The target is a ubiquinone-binding protein from Hahellaceae.

Target sequence: MRTPMQMFELVNDVEAYPKFLPWCRQVAVLSAGERAMTASLTVGKGRVLHSFTTRNTLSPHESIHMQLVDGPLSRLQGTWQFKPLGAEGCRVTLSLDYGLSGRLSSFAAEPLLQSMAGEVMDAFIKRAGELY

Starting nanobody, numbered sequentially along the chain: EVQLVESGGGLVQAGGSLRLSCVASGIITDSNALAWYRQPPGNERDWVATIYQSLKLYADSVKGRFTVSRDNAKNTLYLQMNSLEPEDTATYYCWDTNRKIWGQGTLVTVSS

Modelled complex:
């Protein structure tokens, strides 16, 4: 079992993502502050890569709100929530809301995004077992 | 070992302009995320602007007044500061996000 602090820190350590998320090729932290960061993720398989840049608003150990700054989507918003589950556990949820454009880049990115969304929670749970 | 050296700071009157430079001792490529931060007197260091690949990002307080750019052939990052205000008074630092290195800073003072 893992605490909200542990799970928040795991999810917020975006520079570690290439170590355990096979679709994540590169991460760049573009700005960082006490309650906000902007990060760019390059994701994909083989030669097919897409970059998503989000501004993340941080509520330490409680939530991370992500908003699209740049990428092959018309919009993207997401929220990680970390709620205590008993004394030593954490319920982690991820809510995503995104829109596609009529551009070819959006159509190419959607299958990758859907694959990532289906795998991400299992990957973070596995990673938490390796760290904690 | 890469080093970053800022220059171009000084005293300027409100409404004026100033251009800062940051020269890297190593090669700059599109994969480098390079940023400007500033530390007002007695305050914490605040993000100002970042350039990464084709993206240029700005703090809300400087949008429309500051422009970040780079010249990879010269390993140099620039910050063009226009319409300066006394609140822009700070030590300005260059930051290489990939290498995790800071420059030593250059002082900008904006007088009324």
């Amino acid at each position: 079992m893992r605490t909200p602090m542990q799970m928040f820190e795991l999810v917020n350590d975006v520079e570690a993502y290439p170590k355990f998320l096979p679709w994540c090729r590169q991460v760049a932290v573009l700005s960082a502050g006490e309650r906000a960061m902007t990060a760019s993720l390059t994701v994909g398989k083989g030669r097919v890569l897409h970059s998503f840049t989000t501004r993340n608003t941080l509520s330490p150990h409680e939530s991370i709100h992500m908003q699209l700054v740049d990428g092959p989507l018309s919009r993207l918003q997401g929220t990680w929530q970390f709620k205590p589950l008993g004394a030593e556990g954490c319920r982690v949820t991820l809510s995503l809301d995104y829109g596609l454009s009529g551009r070819l880049s959006s159509f190419a990115a959607e299958p990758l995004l859907q694959s990532m969304a289906g795998e991400v929670m299992d990957a973070f749970i596995k990673r938490a077992g390796e760290l904690y | 070992e890469v080093q970053l050296v800022e220059s171009g700071g000084g005293l300027v009157q409100a409404g004026g302009s100033l251009r800062l430079s940051c020269v890297a001792s190593g090669i700059i490529t599109d994969s480098n995320a390079l940023a400007w931060y500033r530390q007002p007197p007695g305050n914490e260091r605040d993000w100002v602007a970042t350039i990464y690949q084709s993206l240029k990002l700005y703090a809300d307080s400087v949008k429309g007044r500051f422009t970040v750019s780079r010249d990879n052939a010269k390993n140099t990052l620039y910050l063009q500061m226009n319409s300066l205000e006394p609140e822009d008074t700070a030590t300005y630092y260059c930051w290489d996000t990939n290498r995790k290195i800071w420059g030593q800073g250059t002082l900008v003072t904006v007088s009324s």

All structures and binding outcomes here were computed, not measured.

## Candidate 1

L55N+K100Y gave a far poorer predicted binder than the starting design. The binder's Leu55, in CDR2, had rested against target Thr53 and Asp70, while its Lys100, in CDR3, formed a salt bridge with Glu15 on a target helix. The edits removed a hydrophobic side chain and a positive charge together, and the complex could not be modelled reliably. Either change could have been responsible.

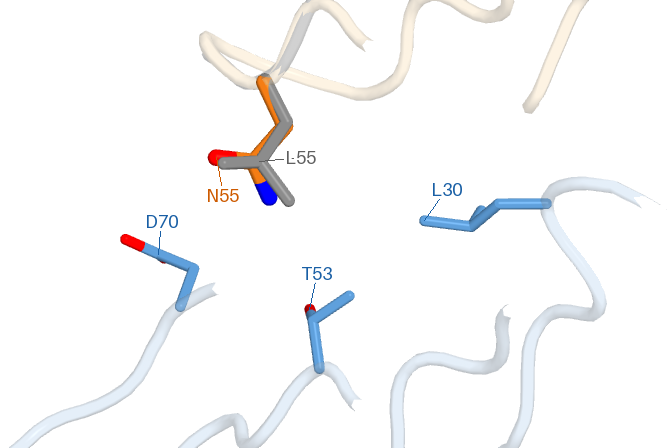
L55N overlaid on the earlier pose near target Leu30, Thr53 and Asp70, with the old side chain gray, the new one orange and target residues blue. Dashes in these pictures mark polar contacts in a single prediction; the discussion ignores those that don't recur across predictions.

## Candidate 2

With A33W+Y52I+K100H, computed binding went down sharply. The binder's Tyr52, in CDR2, had covered target Ala28, Leu30 and Ser40, a strand surface suited to a flat ring. Isoleucine probably covered it less well, and tryptophan may have been too bulky where CDR1 Ala33 had just grazed target Leu30. Histidine, usually neutral, was also an unlikely partner for target Glu15.

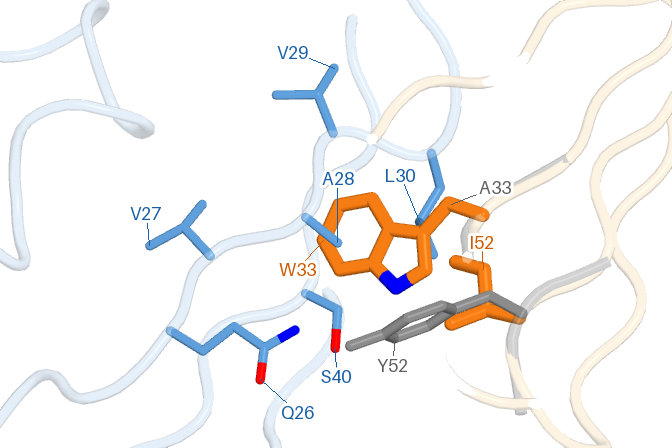
A33W and Y52I overlaid on the earlier pose near target Ala28, Leu30 and Ser40.

## Candidate 3

Y52I+L57V+T97S brought a large predicted loss. Besides removing the binder's Tyr52 ring, it shortened CDR2 Leu57, which had touched target Leu30, and CDR3 Thr97, which had lain against target Val29 and hydrogen-bonded to its backbone. The last two edits were conservative, making the ring the likeliest cause, though no dependable pose emerged to show this.

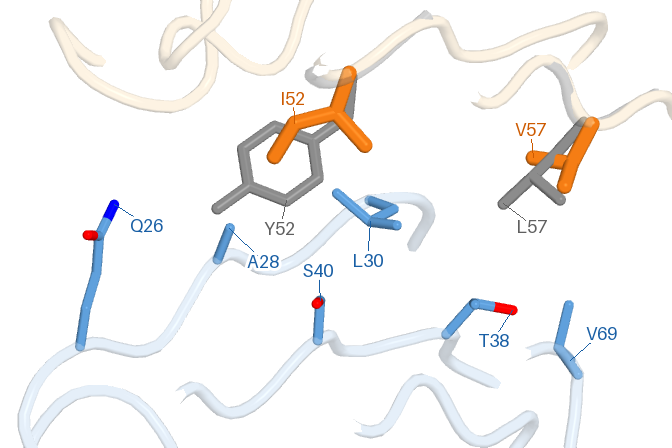
Y52I and L57V overlaid on the earlier pose near target Ala28, Leu30, Ser40 and Val69.

## Candidate 4

S31H+Y52D+L55M was a much poorer predicted binder. The binder's Ser31, in CDR1, had only brushed target Gln26, so it had little contact to lose. Aspartate at 52, however, offered a charge to the largely nonpolar patch at target Ala28 and Leu30, which was presumably costly. Methionine kept position 55 hydrophobic, but its own effect could not be separated.

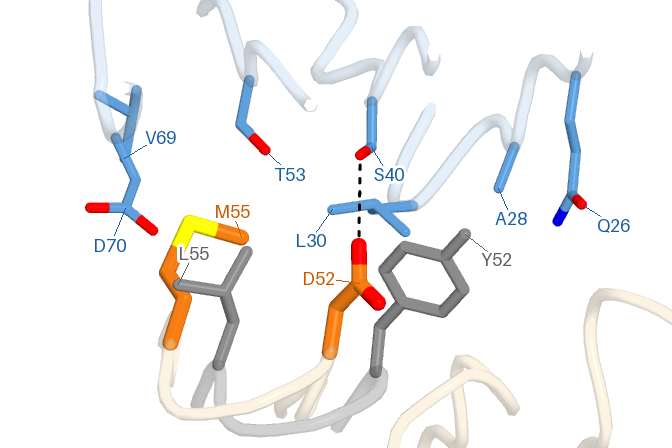
Y52D and L55M beside target Ala28, Leu30, Thr53 and Asp70.

## Candidate 5

Computed binding fell steeply with S31Y+L55E. Glutamate put a negative charge where the binder's Leu55 had met target Asp70, so repulsion may have compounded the loss of hydrophobic contact. The large tyrosine at the edge of the site, near target Gln26, may also have interfered. The model found no convincing placement.

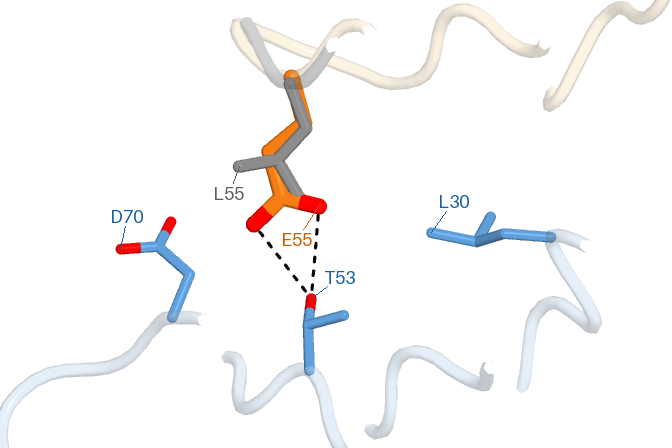
L55E beside target Leu30, Thr53 and Asp70.

## Candidate 6

The combination Y52F+L55S+K100I produced a large predicted loss. Phenylalanine preserved the binder's ring at 52, but serine offered little surface to target Thr53 and Asp70, and isoleucine could not form the salt bridge with target Glu15. Those changes could account for the result, so it said little about the tyrosine hydroxyl. The starting sequence remained the working design.

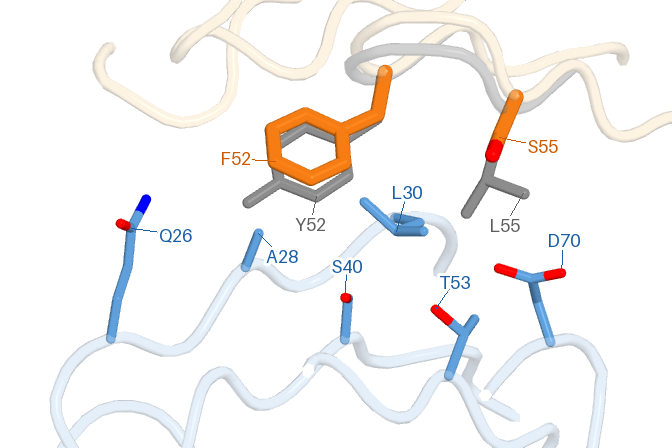
Y52F and L55S overlaid on the earlier pose near target Ala28, Leu30, Thr53 and Asp70.

## Candidate 7

T50S+Q53G+L57V, all in CDR2, gave a better predicted binder and became the working design. Like the threonine before it, the binder's Ser50 touched target Leu30 and hydrogen-bonded to its backbone, so the methyl group appeared dispensable. Val57 still reached the same leucine, and position 53 made no lasting contact before or after.

The smaller side chains may have let the loop settle more comfortably, and the binder's Tyr52 now hydrogen-bonded to target Gln26, but no single edit could be credited. L57V was evidently tolerable here, which pointed to the other edits in candidate 3.

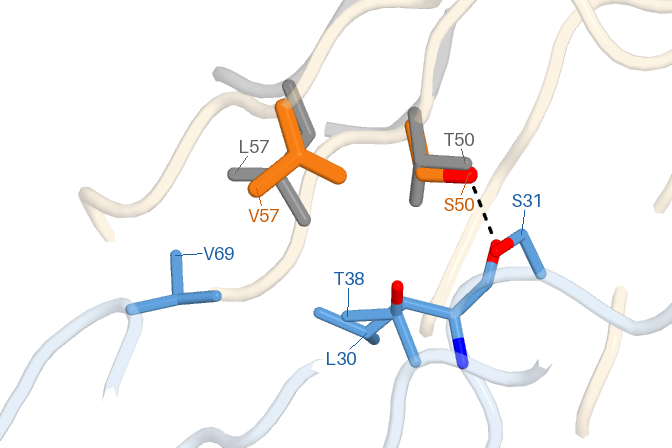
T50S and L57V beside target Leu30, Ser31 and Val69.

## Candidate 8

L55S+V57M+T97V sent computed binding far below that of the working design. Serine again removed the binder's leucine from target Thr53 and Asp70. Methionine lengthened the side chain next to target Leu30, and valine kept the shape of Thr97 without a hydroxyl to offer the backbone of target Val29. With the pose uncertain, these effects could not be disentangled.

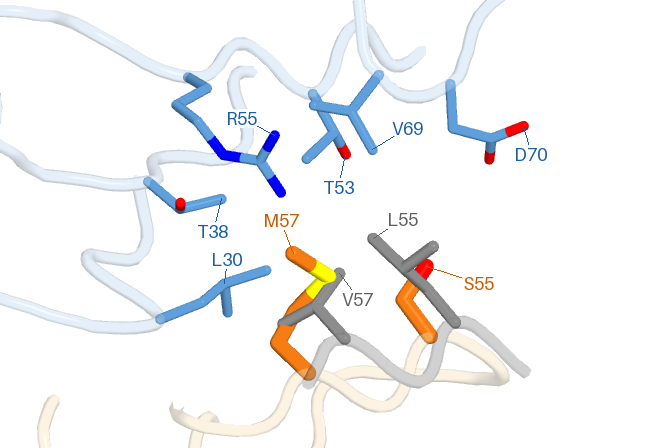
V57M and L55S beside target Leu30, Thr53, Val69 and Asp70.

## Candidate 9

A33W+Y52S+K100N was a far poorer predicted binder. Serine could hardly match the binder's Tyr52 in both spanning the strand surface and reaching target Gln26, and asparagine had no charge for target Glu15. Tryptophan again added bulk where Ala33 had skimmed target Ala28, Val29 and Leu30. Any of these could have unsettled the complex.

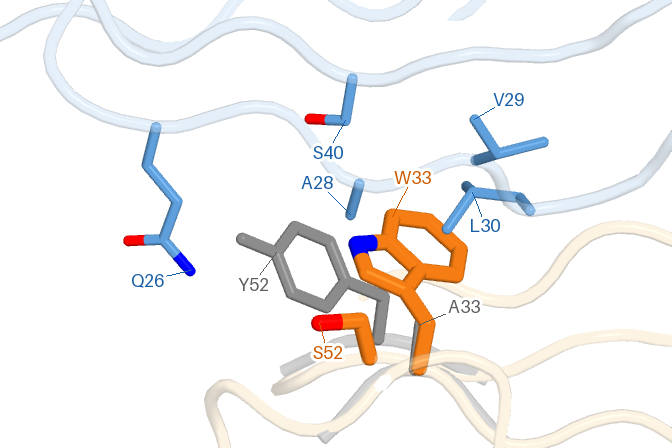
A33W and Y52S overlaid on the earlier pose near target Gln26, Ala28, Leu30 and Ser40.

## Candidate 10

With A33V+T97G, computed binding went up, and both edits were carried forward. The binder's Val33 sat firmly against target Leu30, which alanine had only grazed, and framework Trp47 gained contact with target Arg55. Gly97 gave up both the hydrogen bond and the packing at target Val29, so neither was essential in this setting. The added contacts may have outweighed them, or glycine may have let CDR3 relax.

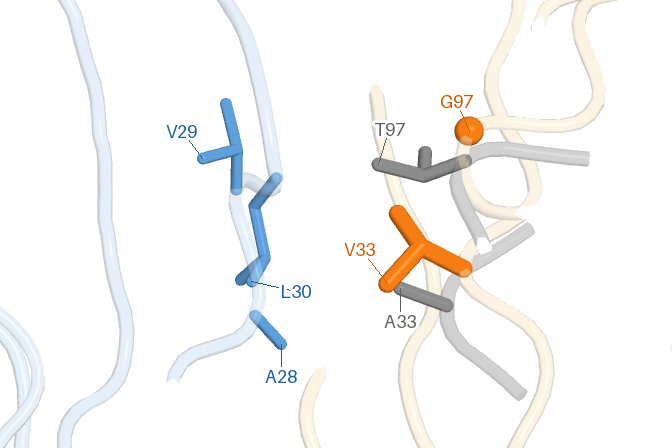
A33V and T97G beside target Ala28, Val29 and Leu30.

## Candidate 11

A large predicted loss followed S50D+Y52T+V57S. All these binder positions lay around target Leu30, although Val57 by then touched it and target Val69 only lightly. The edits put a charge at 50, removed the ring at 52 and made 57 polar. Together they probably left the leucine without a suitable nonpolar surround, and no reliable complex was obtained.

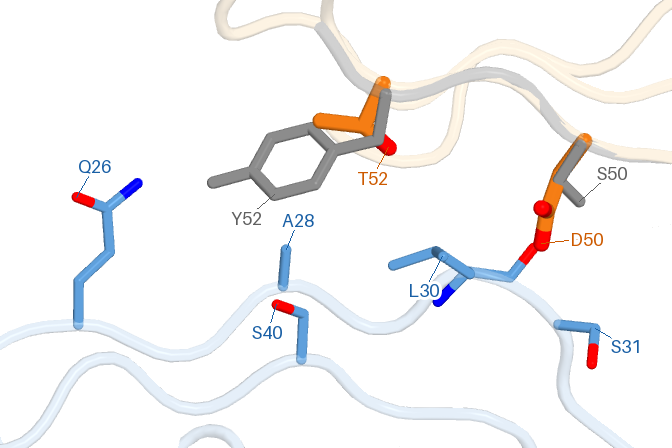
Y52T and S50D overlaid on the earlier pose near target Gln26, Ala28, Leu30 and Ser40.

## Candidate 12

V33L+A35E, both in CDR1, made a much poorer predicted binder. The binder's Val33 had fitted against target Leu30, with Ala35 just within reach of it. Leucine may have overfilled that space, while glutamate brought both length and charge toward a hydrophobic side chain. Crowding or a buried charge were plausible explanations, but neither edit was tested alone.

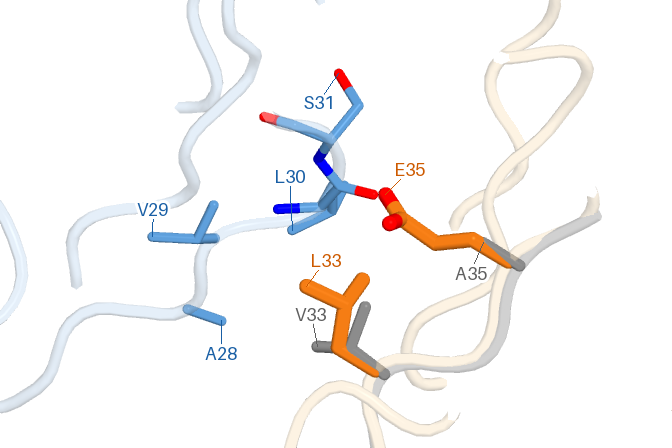
V33L and A35E overlaid on the earlier pose near target Val29, Leu30 and Ser31.

## Candidate 13

D30N+N32D+V33A yielded a predicted gain and became the working design. The first two edits moved a negative charge along CDR1, between binder positions that had no persistent target contact before or after. The restored Ala33 now sat against target Leu30, so valine was not needed for that contact.

Elsewhere, the binder's Val57 closed onto target Val69, and its Trp95, in CDR3, onto target Ser31 and Ala32. This suggested a small shift in how the nanobody sat, though the contacts did not reveal which edit caused it.

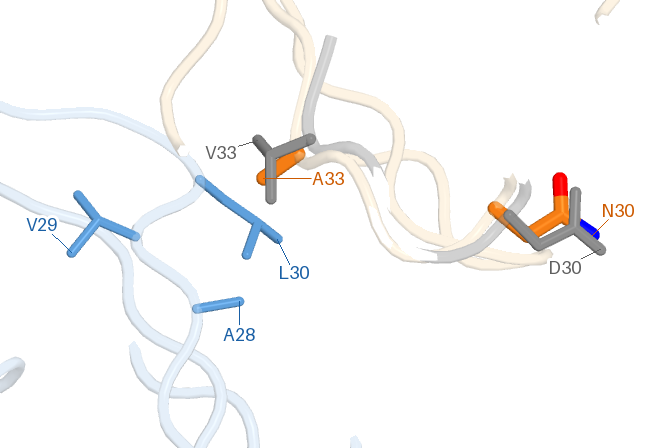
V33A and D30N with target Ala28, Val29 and Leu30.

## Candidate 14

Computed binding dropped a long way with S50P+L55K. Proline removed the hydroxyl of the binder's Ser50, the likely partner for the backbone of target Leu30, and may have distorted the start of CDR2. Lysine at 55 could in principle have paired with target Asp70, but any benefit was not enough to yield a credible pose.

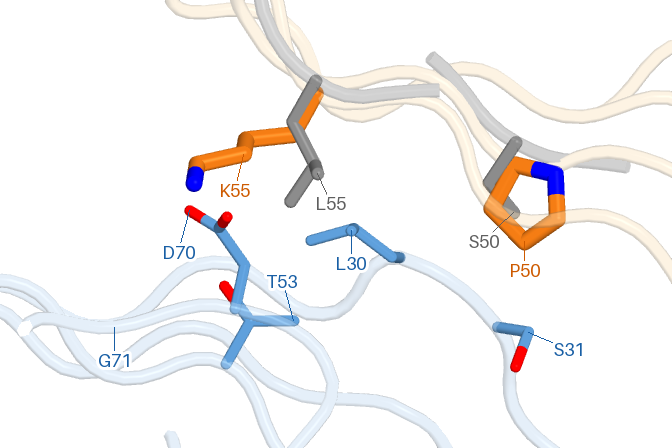
L55K and S50P overlaid on the earlier pose near target Leu30, Thr53 and Asp70.

## Candidate 15

S50D+L55I also gave a large predicted loss. At binder position 50, a normally charged aspartate could not donate a hydrogen bond as serine could, and would have been costly to bury beside target Leu30. Isoleucine kept position 55 hydrophobic but changed its branching against target Thr53 and Asp70. The aspartate was the likelier culprit, leaving isoleucine's own effect unresolved.

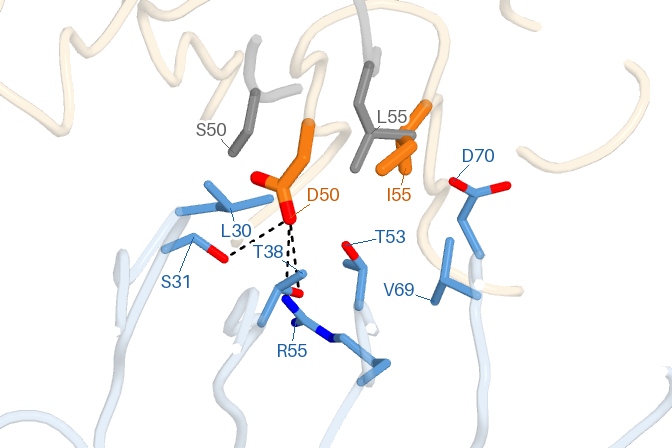
S50D and L55I beside target Leu30, Ser31, Thr53 and Asp70.

## The resulting design

Candidate 13 was the best overall, a far better predicted binder than the start, with a confidently modelled interface. It carried D30N+N32D+T50S+Q53G+L57V+T97G.

Final sequence: EVQLVESGGGLVQAGGSLRLSCVASGIITNSDALAWYRQPPGNERDWVASIYGSLKVYADSVKGRFTVSRDNAKNTLYLQMNSLEPEDTATYYCWDGNRKIWGQGTLVTVSS

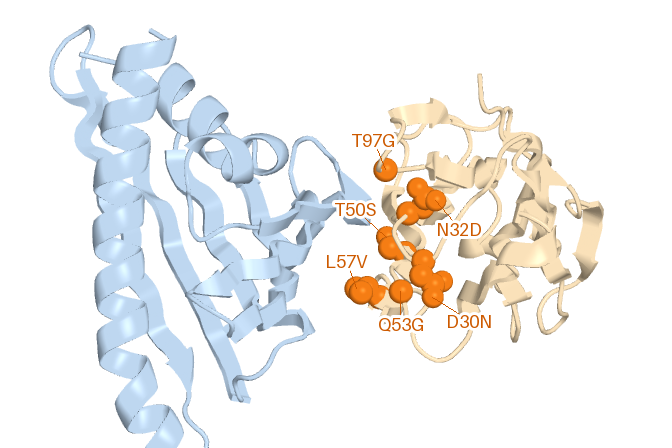
The whole final complex, with the target pale blue, the binder pale orange and side chains that differ from the start as orange spheres.

## What the predictions favored

The predictions favored a close fit around the target strand from Ala28 to Ala32, centered on Leu30. Facing that leucine, the binder did best with small residues: alanine or valine at 33, and serine or threonine at 50 to hydrogen-bond to the target backbone. Binder Tyr52 covered target Ala28, Leu30 and Ser40 and hydrogen-bonded to Gln26.

Farther along the strand, binder Trp95 lay against target Val29, Ser31 and Ala32. Framework Tyr37 touched target Ser31 and hydrogen-bonded to the Ala32 backbone, while Trp47 met target Ser31 and Arg55. These aromatic residues were never varied. Around them, the favored designs had hydrophobic Leu55 against target Thr53 and Asp70, compact Val57 against target Val69, and positively charged Lys100 opposite target Glu15. Position 97 could do without a side chain.

Every candidate that replaced binder Tyr52, Leu55 or Lys100 suffered a large predicted loss, as did those with tryptophan or leucine at 33, proline at 50, or an acidic residue at 35 or 50. Because edits always came in groups, these were warnings and not individual verdicts. On balance, the predictions favored keeping those three residues and keeping extra bulk and negative charge away from target Leu30.